A tryptophan in a loop between helices marks one end of the binding site on this target, a WXG100 family type VII secretion target from Actinomycetes. The rest of the site runs mostly along the helices, a hydrophobic strip edged with polar and charged side chains.

Target sequence: MSNLRGGNLEEMRLMSKMFSENAGKLNGIISVLNSRTAGSEHIWTGPAADRFRTAWSEARASFEKMRLALDEASTAVNKSAQNIETATR

Starting minibinder, 92 residues in two helices: DDDDDRFVIAILRKILKKLSKKLSQPQRSAKKLRKRLKILEKELRRGRGRDRERRRRKKAEIKFIAEFLKAISFAVEMLRQFKQYLRFFAQQ

Predicted starting complex, target first:
């Protein structure tokens, strides 16, 4: 109803920013935990440690794809907002 | 075209579905990690002045698990927020 009107244009920009910010936060979490997990190899060894690092490696791959999907969402919303703005001058 | 609203909403719904799917494996890992965490916490409570090195390793494992679970919790909350924003946007 009102998604493509002036007020909705500002909401689209806020939503795009929210997606981008969440992608950045997720990237930060991935980076920190990946660094800590890699650094743990020297001080934490054995079958339990190996299982943890493997589980993290698999989850990290999923989180990185989620980060990319959030960036995709941000881009899609932003592009739509730009198209609407151009059409309305 | 008014169809532009529906197009963006459709794209966002597809992305949300993709995000939900990507979270499946981390959530399965979280289930296993929570079970492991309970076992470790129980063992520490029962370990009455036992091997310090074994206790130290268990405490370290608990900390790593907690960090991992926090990351998964953030992703779950982020997905919930996405879903709420999409509902609000689609209702407009």

All structures and binding outcomes here are predictions from modeled interfaces, not measurements. Each trial mutated the template, the best binder so far, which changed only when a variant outranked it.

Trial 1 was Gln25Asn+Phe68Val. Binder Gln25 hydrogen-bonded to target Glu58, while binder Phe68 lay against target Phe52, Ala55, Trp56 and Ala59. Set against the template, the variant was predicted to bind far worse. It had no reliable pose. Losing the ring probably emptied an aromatic patch, though the shorter amide may also have contributed.

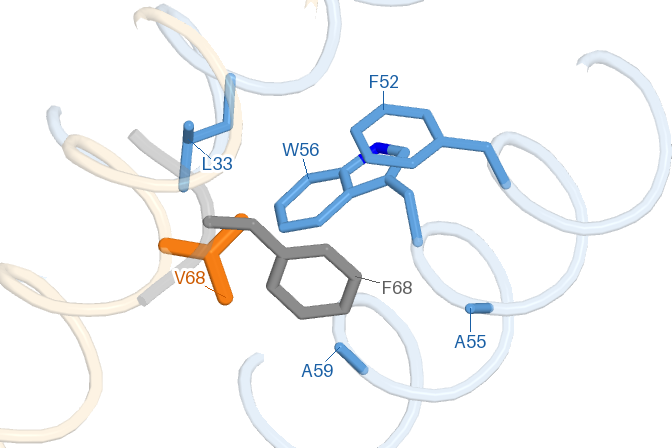
Phe68Val near target Phe52, Ala55, Trp56 and Ala59, with the old side chain gray, the new one orange and target residues blue. Each close-up shows one of several predicted models, with close polar atoms joined by dashes; some don't hold up in repeat predictions, and the text doesn't count them.

Trial 2, Glu67Trp, replaced the second helix's salt bridge partner for target Arg36. Under this mutation, predicted affinity fell steeply. The model could not place the binder with confidence, plausibly because a bulky, neutral indole fitted poorly where a carboxylate had paired with arginine.

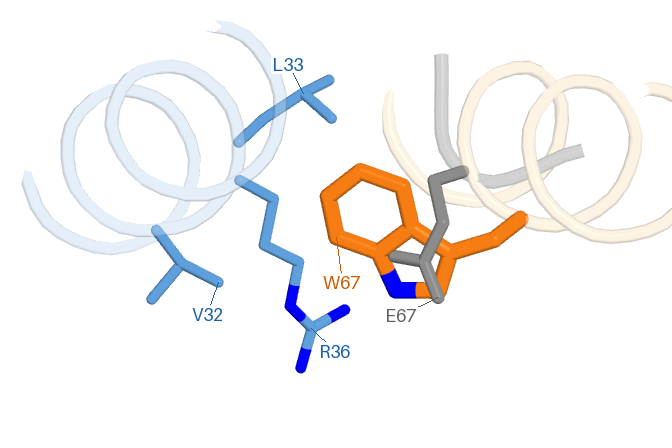
Glu67Trp, laid onto the template's pose, with target Val32, Leu33 and Arg36.

Trial 3, Glu61Asp, shortened a second-helix residue that rested on the target's loop tryptophan, Trp44. It appeared highly detrimental to modeled binding. The aspartate still touched Trp44 and even hydrogen-bonded to it, so the contacts did not explain the loss. Glutamate's extra reach may have mattered.

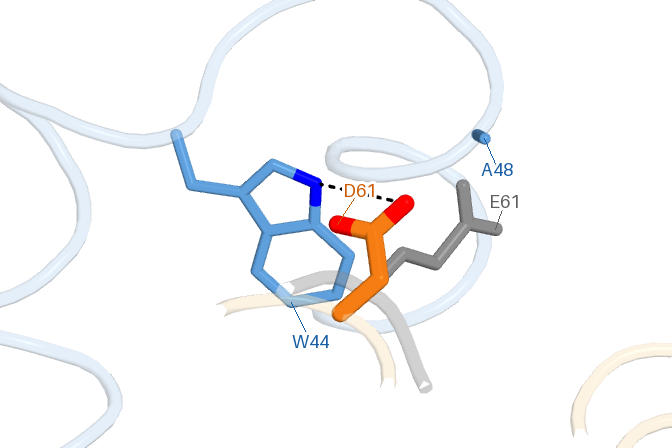
Glu61Asp with target Trp44 and Ala48.

Trial 4, Ala90Thr, altered a position near the binder's C-terminus that had no stable contact. Predicted binding was indistinguishable from the template's. Threonine also stayed clear of the target, and a new hydrogen bond from binder Arg57 to the backbone of target Thr45 brought no evident benefit.

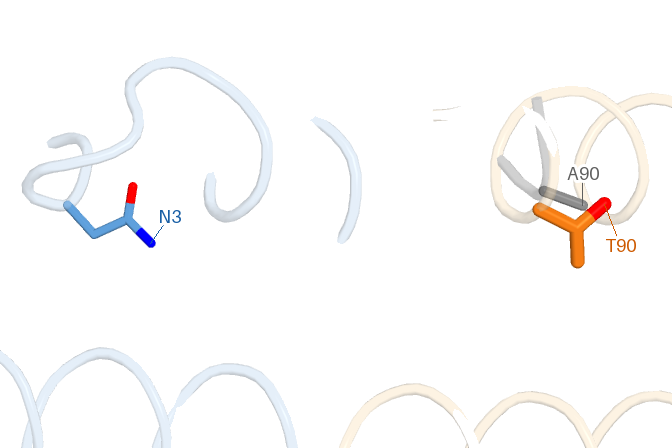
Ala90Thr with target Asn3.

Trial 5, Asp5Phe, changed a residue early in the first helix that likewise lacked a lasting contact. Computed affinity dropped sharply. The ring reached target Asn8 and Met12, but binder Ile15 lost target Glu72 and binder Phe82 lost target Ala73. The new contacts may have come at the cost of how both helices sat.

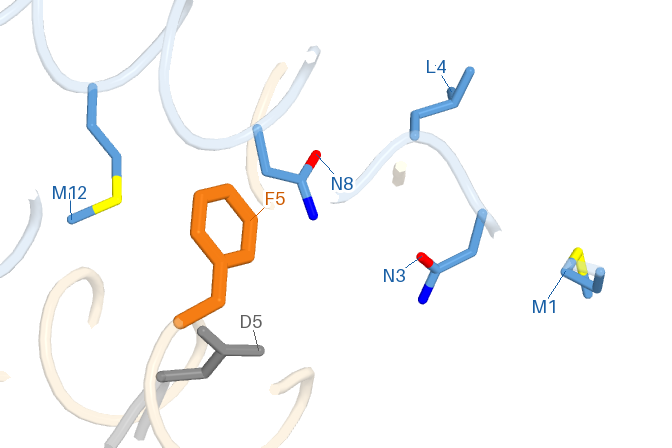
Asp5Phe with target Leu4, Asn8 and Met12.

Trial 6, Gln81Ala, trimmed a second-helix side chain that only grazed target Asn22. The mutation appeared very harmful to predicted binding. Alanine made no steady contact, and neighboring binder Phe82 traded target Ala73 for Met18. Such small changes hardly explained the loss, though glutamine may have helped position its neighbor.

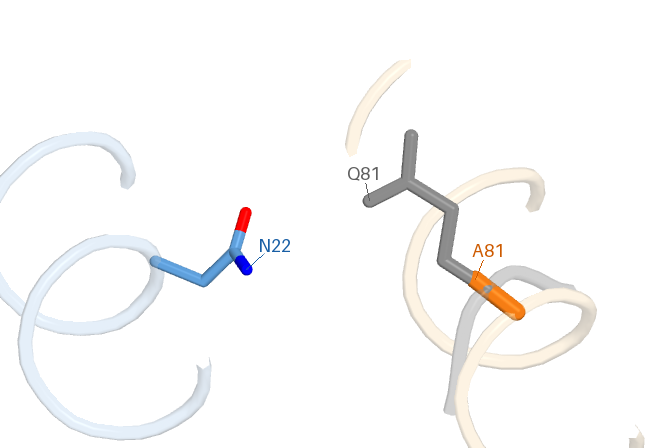
Gln81Ala with target Asn22.

Trial 7 was Phe64Leu+Met78Glu, both in the second helix. Binder Phe64 touched target Ser40, Trp44 and Phe52, and binder Met78 touched target Asn22 and Leu70. The variant's modeled binding was far inferior to the template's. Leucine kept both aromatic partners and exchanged Ser40 for Arg36, while glutamate hydrogen-bonded to Asn22 but left Leu70. A charge beside that hydrophobic residue was a likely cost, although the pair could not be separated.

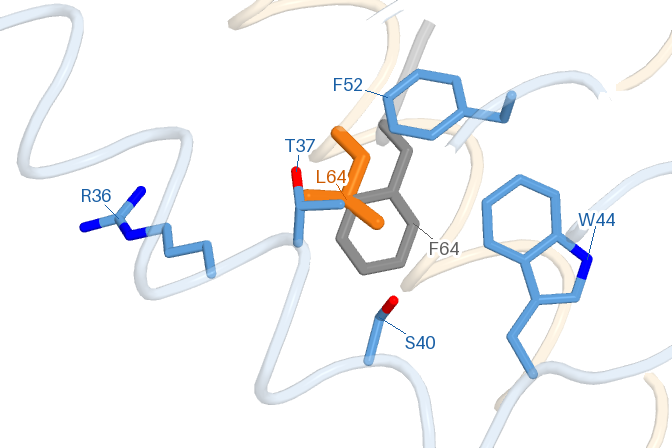
Phe64Leu with target Arg36, Ser40, Trp44 and Phe52.

Trial 8 was Leu23Glu+Phe68Ala. Binder Leu23 leaned on target Met66, and binder Phe68 covered the patch around target Phe52 and Trp56. Expected affinity went down heavily, and no dependable pose emerged. Either mutation could have been responsible, since each removed hydrophobic surface from the interface.

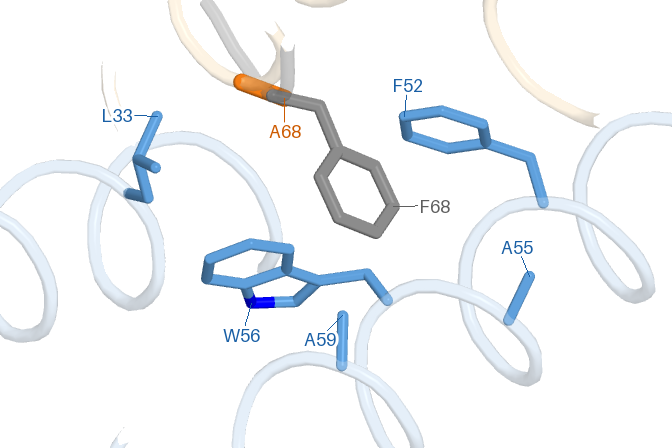
Phe68Ala with target Phe52, Ala55, Trp56 and Ala59.

Trial 9, Glu67Ile+Phe89Leu, changed the binder's partner for target Arg36 and the ring that lay on target Met12 and Met15. The pair appeared severely detrimental to predicted binding. The pose was again uncertain. Like tryptophan, isoleucine could not form a salt bridge, but the smaller residue at binder position 89 may have shared the blame.

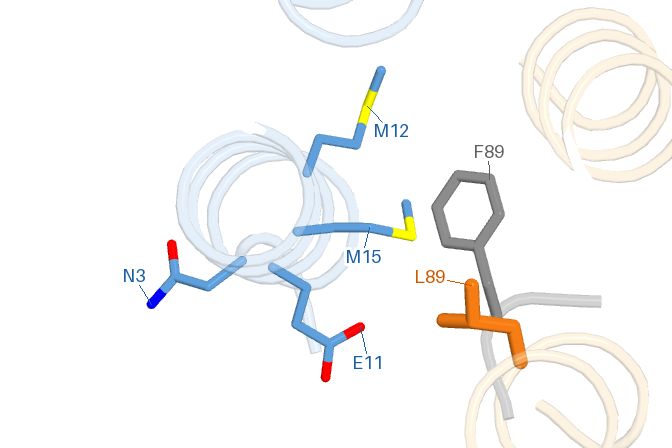
Phe89Leu with target Glu11, Met12 and Met15.

Trial 10, Lys22Glu, reversed a charge in the first helix. Binder Lys22 made a backbone hydrogen bond with target Ser62 and lay against target Met66 and the like-charged Lys65. Compared with the template, predicted binding was superior. Glutamate kept these contacts without forming a salt bridge, so relief of repulsion was the likely reason. This variant became the template.

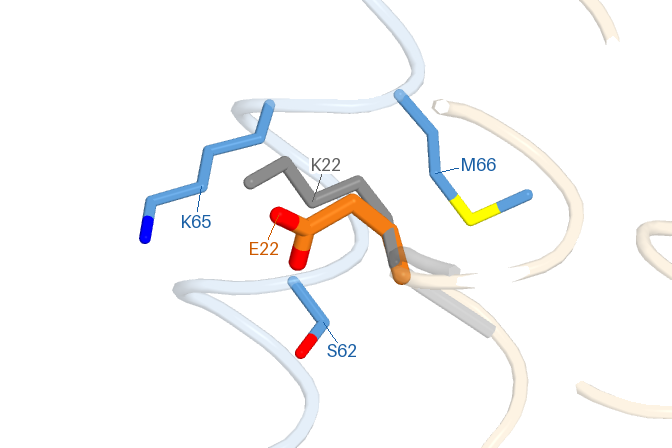
Lys22Glu with target Ser62, Lys65 and Met66.

Trial 11 tested Phe89Leu alone, replacing the binder ring on target Met12 and Met15. Modeled affinity declined steeply. Leucine left both methionines for target Leu4, and binder Phe82 lost target Leu70. Flexible methionines pack well around aromatic rings, and leucine was probably too small to substitute.

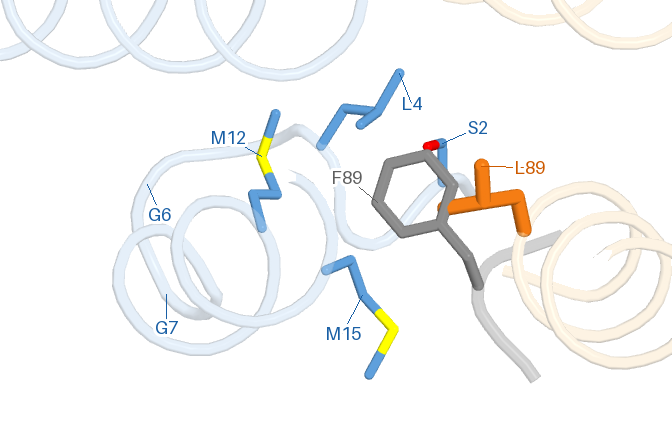
Phe89Leu with target Leu4, Met12 and Met15.

Trial 12 was Ser29Lys+Phe88Tyr. Binder Ser29 brushed target Ala55, and binder Phe88 touched target Glu11. The pair appeared inconsequential for predicted binding. Lysine settled against Ala55 and formed a salt bridge with target Glu58, while tyrosine held no steady contact. The bridge may have been too exposed to add much, or the two changes may have canceled.

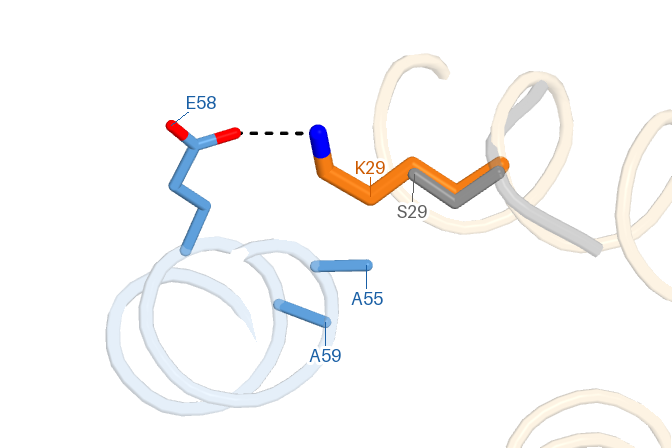
Ser29Lys with target Ala55, Glu58 and Ala59.

Trial 13 was Leu12Glu+Gln81Ala. Binder Leu12 sat against target Met15, Ala73 and Val77, while binder Gln81 skimmed target Asn22. Computed binding fell far below the template's. Glutamate retained only Met15, alanine had no stable partner, and binder Ile15 and Leu19 lost contacts. A charge probably suited this nonpolar surface poorly, but Gln81Ala had already been costly alone.

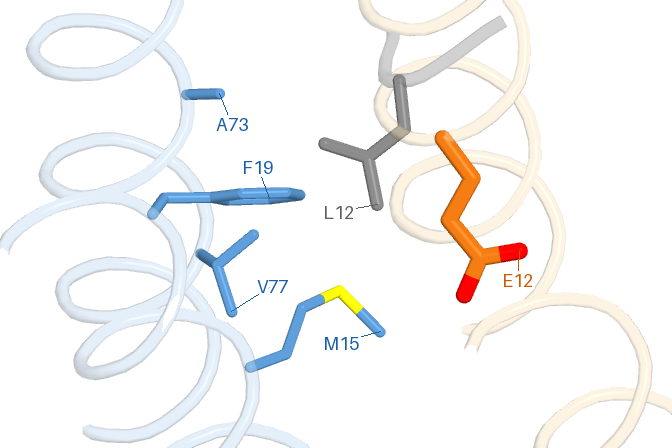
Leu12Glu with target Met15, Phe19, Ala73 and Val77.

Trial 14 was Phe64Asn+Ala75Ile. In this template, binder Phe64 touched target Arg36, Ser40, Trp44 and Phe52, while binder Ala75 touched only target Phe63. Predicted affinity went up. Asparagine hydrogen-bonded to Ser40 and kept the other three partners, and isoleucine reached target Leu26 and Met66 as well as Phe63. The first helix also shifted its contacts, with binder Phe7 taking up target Ala76, Val77 and Ser80. A polar match at the edge and fuller packing in the center could each have helped, but neither was tested alone. Both mutations joined Lys22Glu in the template.

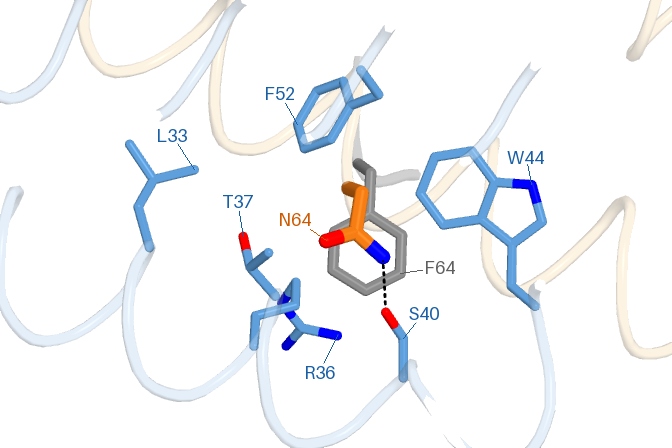
Phe64Asn with target Arg36, Ser40, Trp44 and Phe52.

Trial 15, Met78Thr, shortened the binder side chain spanning target Asn22 and Leu70. It appeared strongly detrimental to modeled binding. Threonine touched both and hydrogen-bonded to Asn22, while binder Phe7 lost its new contacts. As with glutamate earlier, a hydrogen bond seemed a poor exchange for methionine's long nonpolar chain.

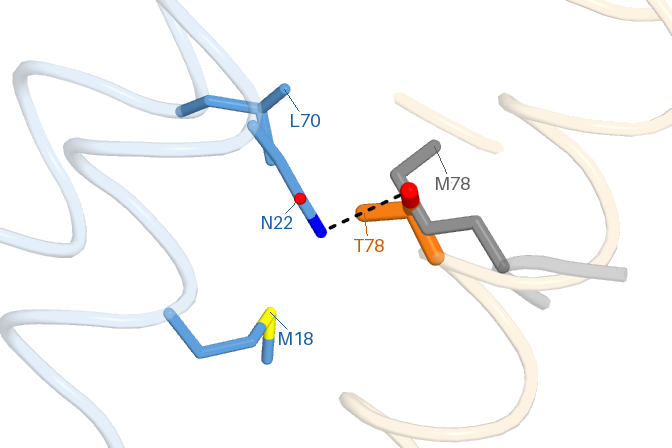
Met78Thr with target Met18, Asn22 and Leu70.

Trial 16 was Asp1Ser+Phe88Tyr. Binder Asp1, in the N-terminal loop, lightly touched target Arg5 and Asn8, and binder Phe88 now had no steady partner. Predicted binding matched the template's. Serine just reached Asn8 and tyrosine grazed target Glu11, suggesting that both positions were peripheral.

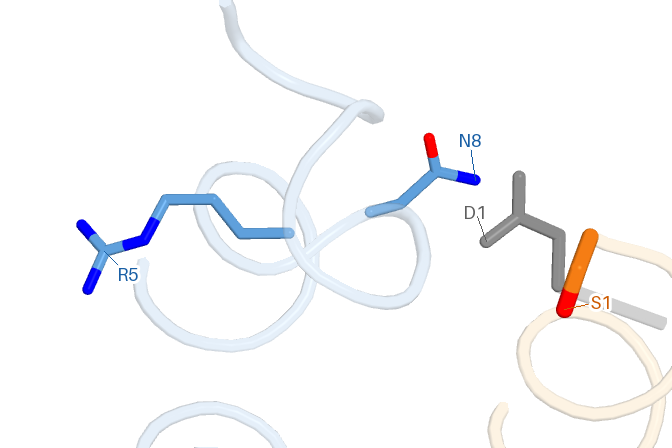
Asp1Ser with target Arg5 and Asn8.

Trial 17 was Ile15Val+Phe89Trp. Binder Ile15 contacted target Phe19, Ala69 and Leu70, and binder Phe89 rested on target Met15. Expected affinity held steady. Valine kept only Phe19, while tryptophan kept Met15 and added target Glu11. The larger ring may have offset the lost packing, or both changes may have been minor.

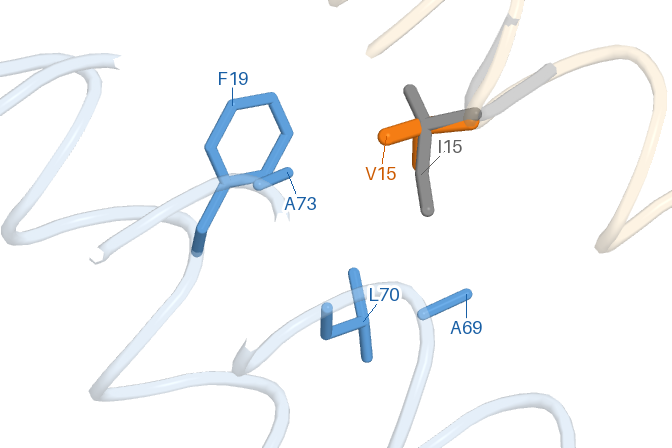
Ile15Val with target Phe19, Ala69, Leu70 and Ala73.

Trial 18, Phe88Tyr+Phe89Trp, changed the binder's unengaged Phe88 and its neighbor on target Met15. The pair appeared to make little difference to predicted binding. Tyrosine hydrogen-bonded to target Glu11, and tryptophan spread across target Asn8, Glu11, Met12 and Met15. This end of the site seemed to accept a larger ring without rewarding it.

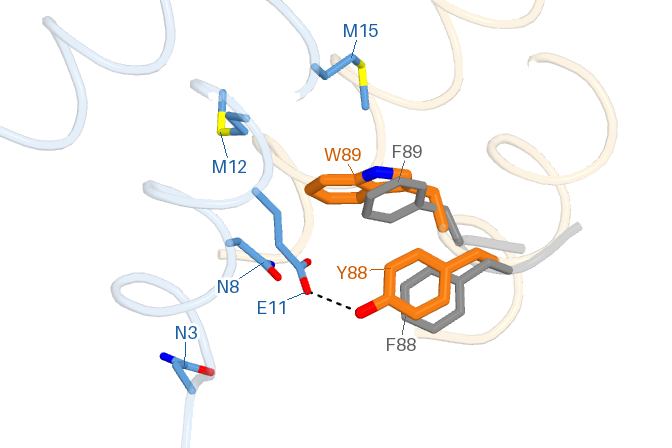
Phe88Tyr+Phe89Trp with target Asn8, Glu11, Met12 and Met15.

The best design was therefore the template from trial 14, carrying Lys22Glu+Phe64Asn+Ala75Ile. It had a confidently modeled interface and was predicted to bind far better than the starting binder.

Final sequence: DDDDDRFVIAILRKILKKLSKELSQPQRSAKKLRKRLKILEKELRRGRGRDRERRRRKKAEIKNIAEFLKAISFIVEMLRQFKQYLRFFAQQ

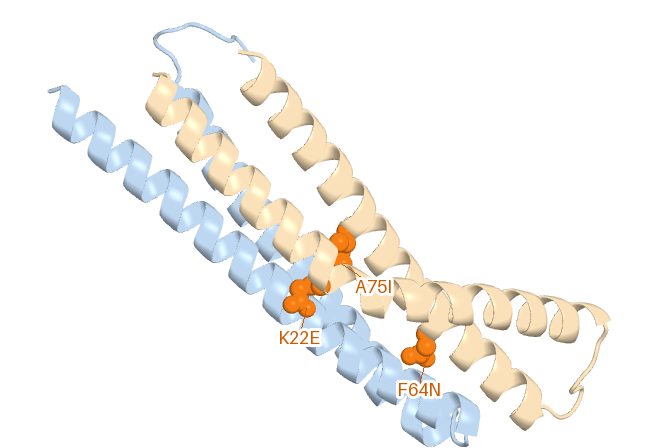
The final complex, with the target pale blue, the binder pale orange and side chains that differ from the start as orange spheres.

Overall, the predictions favored a hydrophobic core along the target's helices: binder Phe68 on target Phe52 and Trp56, Met78 on target Leu70, and an aromatic residue at binder position 89 on target Met15. Binder Leu12, Leu23 and Phe82 added nonpolar packing, as did Ile75 against target Leu26, Phe63 and Met66. The evidence for binder positions 12, 23, 68 and 75 came only from paired mutations, and position 82 was never varied.

At the edges, the predictions favored binder Glu22 beside target Lys65, Glu61 on target Trp44, Glu67 near target Arg36 and Gln81 near target Asn22, with Asn64 by target Ser40 when accompanied by Ile75. They disfavored shrinking the core rings, putting polar or charged groups in the hydrophobic strip, facing a target lysine with another, and placing phenylalanine at binder position 5. Extra peripheral contacts, even hydrogen bonds and a salt bridge, did not by themselves signal better predicted binding.